Scientist: The target is a bacterial GIY-YIG domain-containing protein: MLMAFYVYIMANRRNGTLYIGSTDDLARRVFEHQSQVRGFTAKYGCTMLVWFERHETRESALIRERRLKEWLRSWKLMLIEESNPDWRDLGSDFLG
The starting nanobody, numbered sequentially along its chain, is: QVQLVETGGGLVQPGGSLRLSCTASGFTGRLTTETWYRQAPGKQRELVAVIFVRLGKTNYTDSVRGRFTISRDNTKNMVYLQMNSLKPEDTAVYYCNVGYVPSWGQGTQVTVSS

The two are predicted to dock like this:
């Protein structure tokens, strides 16, 4: 099977600061966010994976990421809460 | 390949109404969100409305809230944008998108003019 790509959202808490990214290796990227001492997620403590979406191509993931970054905050919160109403950290349960 | 077809545009007077339709064909993936965008001449494309397919929740940009309603017919796989109390500033080409599909349809022109 070909590589999978992911669009994902990290947060520091329920209804908190959000970071949106894309990657071809979600587990590694989440670990990097949790381990970094610099950058946006380190500055704001965005260490919880609260949402992700699998994509078949890099282009699809990049387009989704760009569009989600342009969304209003209230739209992003609704996106997270549709699949993860309790704002669970999905990193260890899904990627595990 | 996925095709997006927007219909229902036209010329209307201020205060009038139009109902846009969006049909996505060739799509085999799971739909999660569907959005309407618009682009006026000389301006950047902007968000209009979103519907979340699973729970049917909706949201809007502030400039259309209370005037536009997004809805979906799950049996026909169609999304609608009901536009009421139209204003000249709503003049634009309107596009739908199913979230992560890279292509855009041709759009449908809405012109609000006296």
């Amino acid at each position: 099977m070909l590589m999978a790509f992911y669009v994902y959202i990290m947060a520091n808490r329920r209804n908190g600061t959000l970071y949106i990214g894309s990657t071809d290796d979600l587990a590694r990227r989440v670990f990097e966010h949790q381990s970094q001492v610099r950058g946006f997620t380190a500055k704001y403590g965005c260490t919880m994976l609260v949402w992700f979406e699998r994509h078949e191509t890099r282009e699809s993931a990049l387009i989704r990421e760009r569009r989600l970054k342009e969304w209003l905050r209230s739209w992003k919160l609704m996106l997270i809460e549709e699949s993860n109403p309790d704002w669970r950290d999905l990193g260890s349960d899904f990627l595990g | 390949q996925v095709q997006l077809v927007e219909t229902g545009g036209g010329l209307v007077q201020p205060g009038g109404s139009l109902r846009l339709s969006c049909t996505a064909s060739g799509f085999t993936g799971r739909l999660t969100t569907e959005t309407w965008y618009r682009q006026a001449p000389g301006k950047q494309r902007e968000l209009v409305a979103v519907i979340f397919v699973r729970l049917g929740k909706t949201n809007y940009t502030d400039s259309v809230r209370g005037r536009f309603t997004i809805s979906r017919d799950n049996t026909k796989n169609m999304v609608y944008l009901q536009m009421n109390s139209l204003k000249p500033e709503d003049t634009a080409v309107y596009y739908c998108n199913v979230g992560y599909v890279p292509s855009w349809g041709q759009g449908t022109q809405v012109t609000v003019s006296s």

Colleague: The structures and binding outcomes here are all computed predictions, with no measured affinities behind them.

Scientist: What does p.Asn97Val do? In the binder's CDR3, Asn97 hydrogen-bonds to the target's Arg67.

Colleague: It is predicted to diminish binding sharply. Valine hardly reaches Arg67, and the binder's Tyr100 loses contact with the target's Arg64. A branched, nonpolar side chain probably suits this spot beside an arginine poorly.

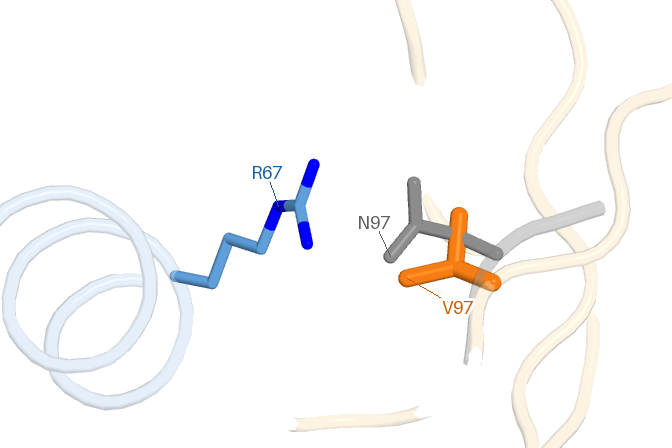
The p.Asn97Val substitution is shown near Arg67, with the old side chain gray, the new one orange and target residues blue. Dashes in these pictures mark polar contacts in a single prediction; only those that persist from model to model count as bonds in the text.

Scientist: And p.Leu55Ser, in CDR2? The leucine rests against the target's Glu82.

Colleague: The modelled interaction gets stronger, so this variant becomes the parent sequence. Ser55 hydrogen-bonds to Glu82 through both backbone and side chain, although the binder's Arg54 gives up some contact with that glutamate. A hydroxyl is likely a better partner for a carboxylate than a hydrocarbon is.

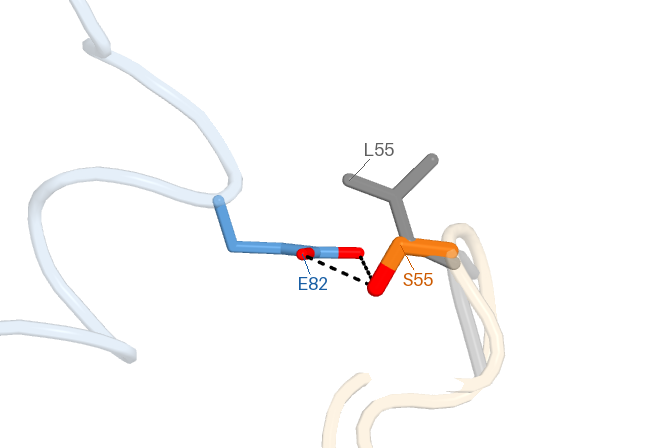
The p.Leu55Ser substitution is shown with the target's Glu82.

Scientist: Nearby, the binder's Lys57 lies against the target's Met78. What about p.Lys57Tyr?

Colleague: Predicted binding is about the same, and lysine stays. Tyrosine touches both Met78 and Glu82, and the binder's Tyr60 gains a backbone hydrogen bond to the target's Trp75, but these additions bring no clear benefit.

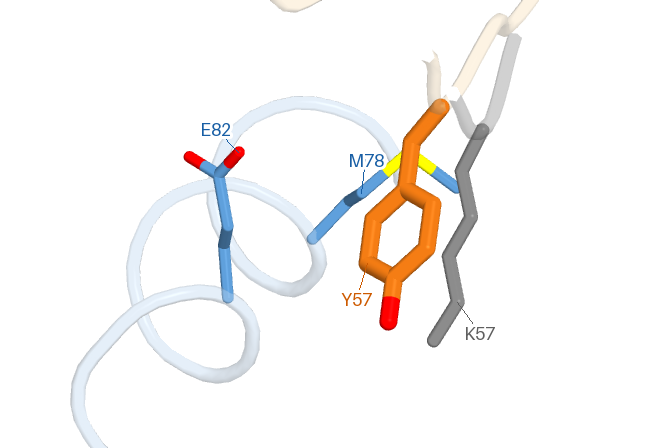
The p.Lys57Tyr substitution is shown with the target's Met78 and Glu82.

Scientist: How does p.Lys57Val fare at that same Met78 contact?

Colleague: That substitution is predicted to diminish binding. Valine still touches Met78, so the contacts alone don't explain it. Perhaps the longer lysine and tyrosine cover the methionine better than a short, branched side chain can.

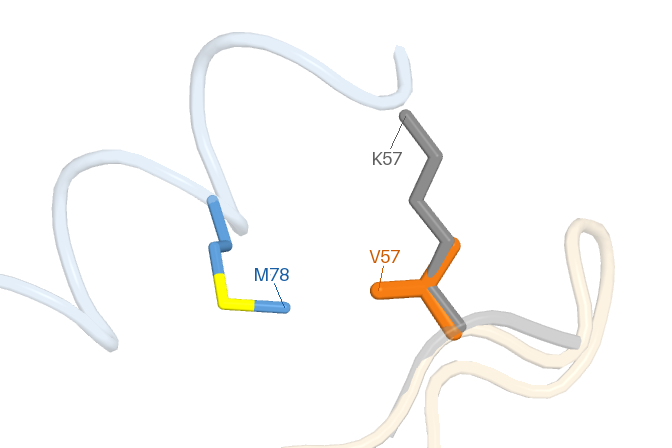
The p.Lys57Val substitution is shown with the target's Met78.

Scientist: In CDR1, Thr33 hydrogen-bonds to the target's Arg64 and sits against its Trp71. What happens with p.Thr33Ser?

Colleague: The modelled interaction hardly changes, and threonine is kept. Serine only grazes those two residues, and the binder's Val50 loses touch with Trp71. Its Arg54 regains a backbone hydrogen bond to the target's Glu82, which may offset the losses.

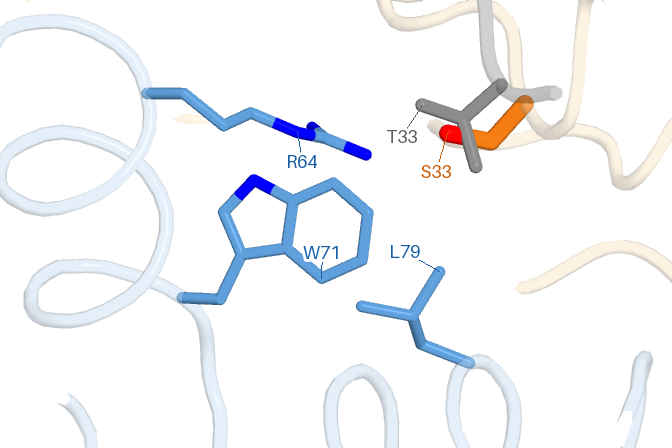
The p.Thr33Ser substitution is shown with the target's Arg64, Trp71 and Leu79.

Scientist: The binder's Phe52, in CDR2, contacts the target's Met78, Leu79 and Glu82. What about p.Phe52Arg?

Colleague: Predicted binding holds roughly level, so phenylalanine remains. Arginine keeps the Leu79 contact and forms a salt bridge with Glu82, but it loses Met78 and brings positive charge near the target's Arg64. The gain and the costs plausibly cancel.

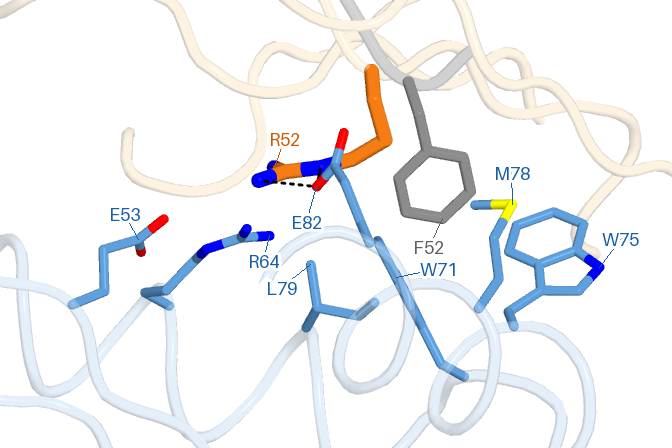
The p.Phe52Arg substitution is shown with target residues including Arg64, Met78, Leu79 and Glu82.

Scientist: What does p.Pro102Val do? This CDR3 proline touches the target's Ile63, and its backbone hydrogen-bonds to Arg67.

Colleague: It makes little difference to predicted binding, and the parent sequence stands. Valine preserves both contacts and also touches the target's Glu59 and Ser60. Either compact, nonpolar side chain seems adequate against Ile63.

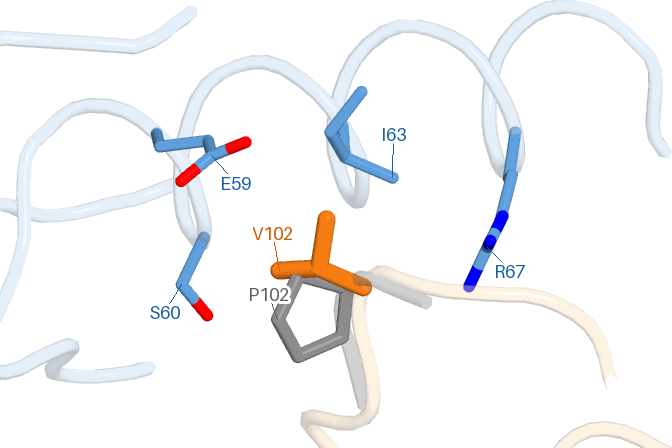
The p.Pro102Val substitution is shown with the target's Glu59, Ser60, Ile63 and Arg67.

Scientist: In CDR2, Asn59 sits against the target's Trp75 and Met78. How does p.Asn59Tyr turn out?

Colleague: The modelled interaction gets much weaker. The variant has no reliably predicted placement on the target, so its contacts can't be described. The ring may be too large for the space, but that is a guess.

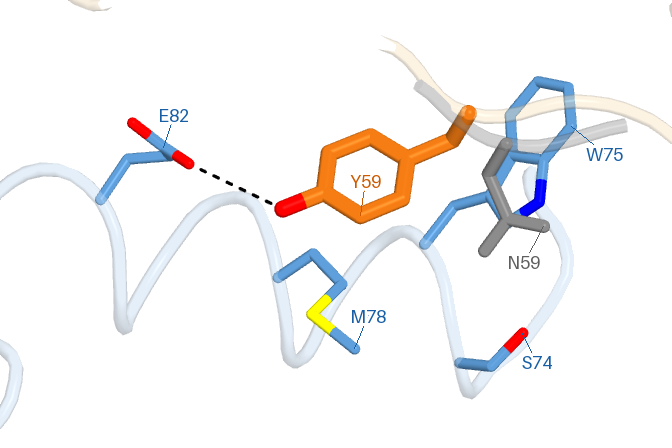
The p.Asn59Tyr substitution is shown with the target's Ser74, Trp75, Met78 and Glu82.

Scientist: And p.Thr35Ser, in CDR1? That threonine only brushes the target's Trp71.

Colleague: It is predicted to diminish binding greatly. Serine makes no consistent target contact, while the binder's Tyr100 gains a hydrogen bond to the target's Glu53. These small shifts don't account for the drop. Threonine's methyl group might help support the nanobody's binding face.

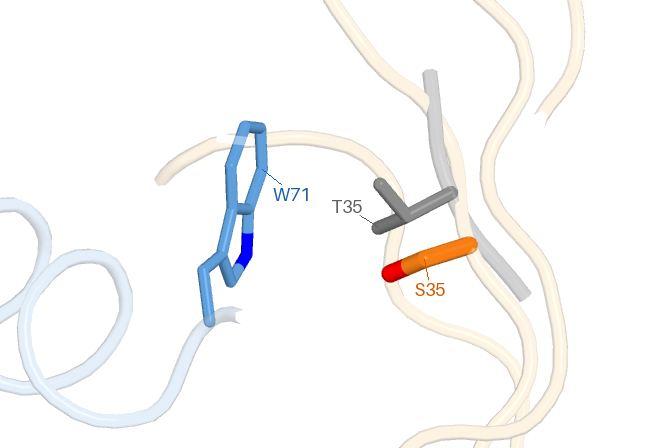
The p.Thr35Ser substitution is shown with the target's Trp71.

Scientist: Back at the binder's Thr33, which meets the target's Arg64 and Trp71, what about p.Thr33Leu?

Colleague: The modelled interaction gets far weaker. Leucine keeps the Trp71 contact but cannot hydrogen-bond to Arg64. Serine also lost that bond without much cost, so the likelier problem is nonpolar bulk beside the charged arginine.

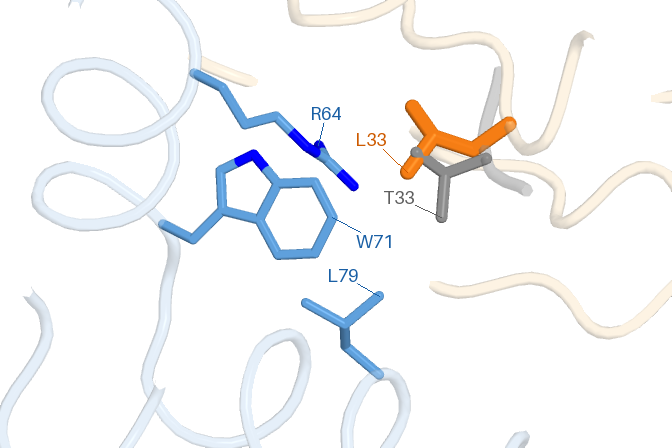
The p.Thr33Leu substitution is shown with the target's Arg64, Trp71 and Leu79.

Scientist: What does p.Asn59Val do to the binder residue lying against the target's Trp75 and Met78?

Colleague: It is predicted to diminish binding severely, again leaving no trustworthy arrangement of the complex. Valine is small, so size alone can't explain both results here. Asparagine's shape or its polar amide may matter, since it hydrogen-bonds to the target's Ser74 in the starting design.

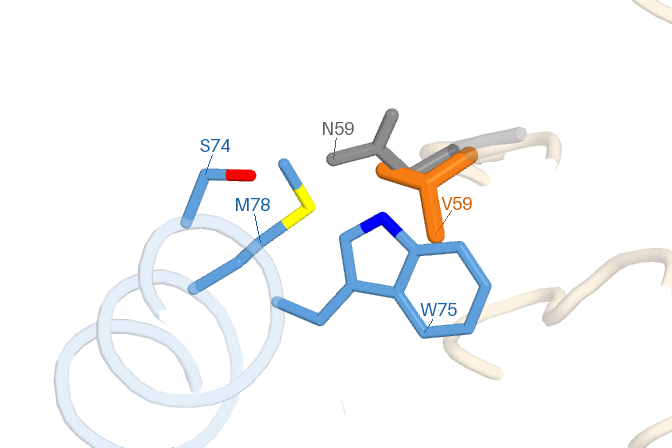
The p.Asn59Val substitution is shown with the target's Ser74, Trp75 and Met78.

Scientist: In CDR3, Tyr100 leans on the target's His55, and its backbone hydrogen-bonds to Ser60. What about p.Tyr100Ser?

Colleague: Predicted binding is essentially unchanged, and the substitution isn't adopted. Serine loses His55 but keeps the backbone bond, which suggests that the aromatic ring adds little overall.

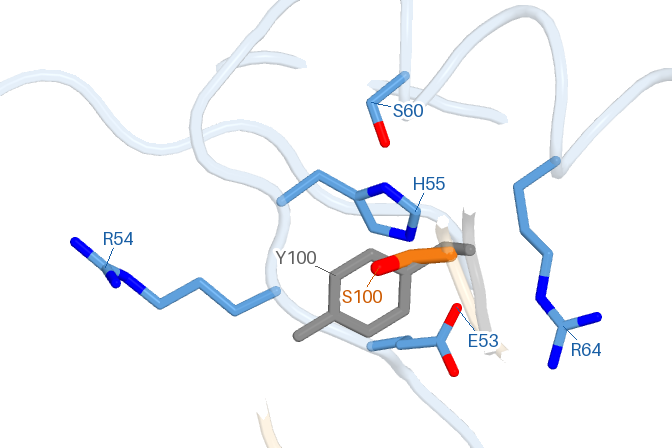
The p.Tyr100Ser substitution is shown with target residues including Glu53, His55 and Ser60.

Scientist: And p.Tyr100Ile, replacing the same tyrosine beside the target's His55 and Ser60?

Colleague: This one is predicted to boost binding, and it joins Ser55 in the parent sequence. Isoleucine keeps both contacts, perhaps fitting His55 more neatly than the ring does. The binder's Arg54 regains its backbone bond to the target's Glu82. Meanwhile, the binder's Asn97 loses its hydrogen bond to Arg67, so that bond alone probably doesn't explain valine's poor showing at position 97.

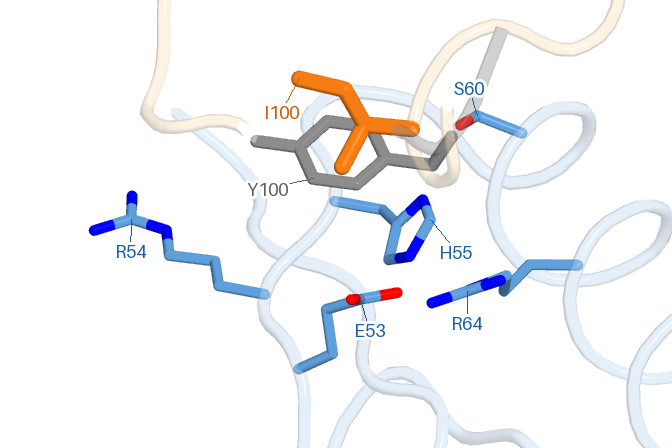
The p.Tyr100Ile substitution is shown with target residues including Glu53, His55 and Ser60.

Scientist: The binder's Ser55 hydrogen-bonds to the target's Glu82 through backbone and side chain. What happens with p.Ser55Gly?

Colleague: The modelled interaction gets weaker, so serine stays. Glycine has no lasting target contact, and over in CDR3, Ile100 and Val101 lose their backbone bonds to the target's Ser60 and Arg67. With leucine and glycine both trailing serine, the hydroxyl looks useful, though glycine may also loosen the loop.

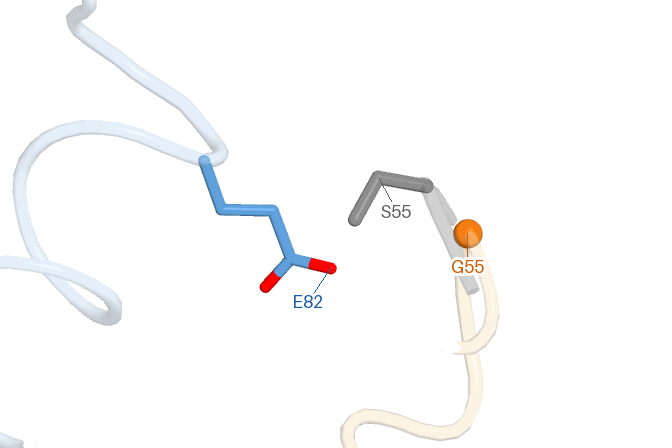
The p.Ser55Gly substitution is shown with the target's Glu82.

Scientist: What about p.Thr33Asp, where the binder's threonine hydrogen-bonds to the target's Arg64 and touches Trp71?

Colleague: It is predicted to boost binding and is carried into the parent sequence. Aspartate forms a salt bridge with Arg64 while keeping Trp71, and the binder's Gly99 gains a backbone bond to Arg64. The charge pairing apparently outweighs both the nearness of the target's negative Glu53 and the loss of the binder's Thr32 hydrogen bond to it.

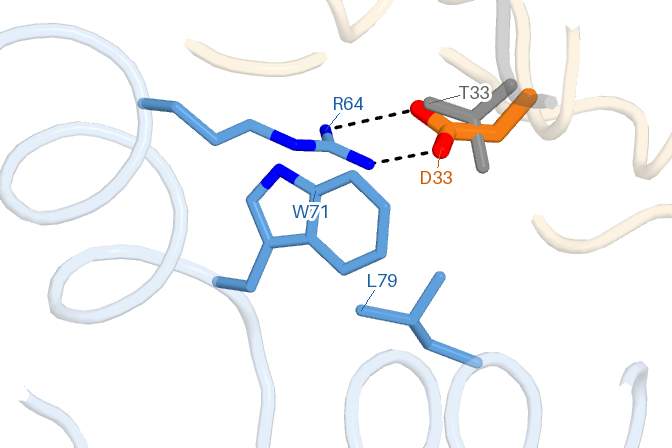
The p.Thr33Asp substitution is shown with the target's Arg64, Trp71 and Leu79.

Scientist: And p.Ser103Gln? This CDR3 serine makes only a glancing contact with the target's Arg67.

Colleague: The modelled interaction stays much as it was, so serine is retained. Glutamine also just skims Arg67, probably because this position lies at the rim. The binder's Tyr37 gains a hydrogen bond to the target's Trp71, with no evident benefit.

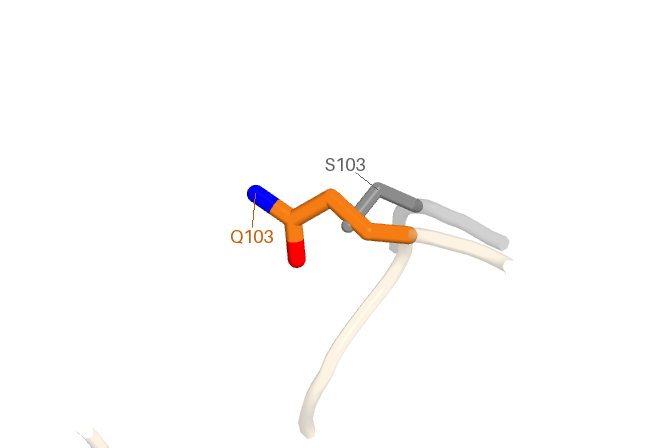
The p.Ser103Gln substitution is shown, with no target residue close enough to draw.

Scientist: Which design comes out best overall?

Colleague: The one combining p.Leu55Ser, p.Tyr100Ile and p.Thr33Asp. Its interface is confidently modelled, and it is predicted to bind far better than the starting nanobody.
Its sequence is: QVQLVETGGGLVQPGGSLRLSCTASGFTGRLTDETWYRQAPGKQRELVAVIFVRSGKTNYTDSVRGRFTISRDNTKNMVYLQMNSLKPEDTAVYYCNVGIVPSWGQGTQVTVSS

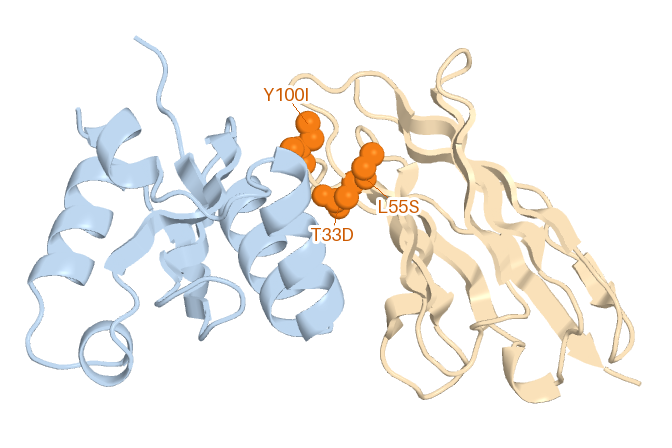
The final complex is shown with the target pale blue, the binder pale orange and the side chains that differ from the start as orange spheres.

Scientist: So what does this target want from a binder?

Colleague: The predictions favor short polar partners for its charged residues: aspartate at binder position 33 for the target's Arg64, serine at 55 for Glu82, and asparagine at 97 beside Arg67. They also favor isoleucine at 100 against the target's His55, with the CDR3 backbone bonding to Ser60, Arg64 and Arg67.

The target's nonpolar patch of Trp71, Trp75, Met78 and Leu79 is covered by the binder's Leu47, Val50, Phe52, Lys57 and Asn59. Asn59 is best kept, as is Thr35 despite its slight contact, and position 57 seems to need a long side chain. Binder positions 52, 102 and 103 tolerate the alternatives tried.

The predictions argue against leucine at 33, serine at 35, leucine or glycine at 55, valine at 57, 59 or 97, and tyrosine at 59.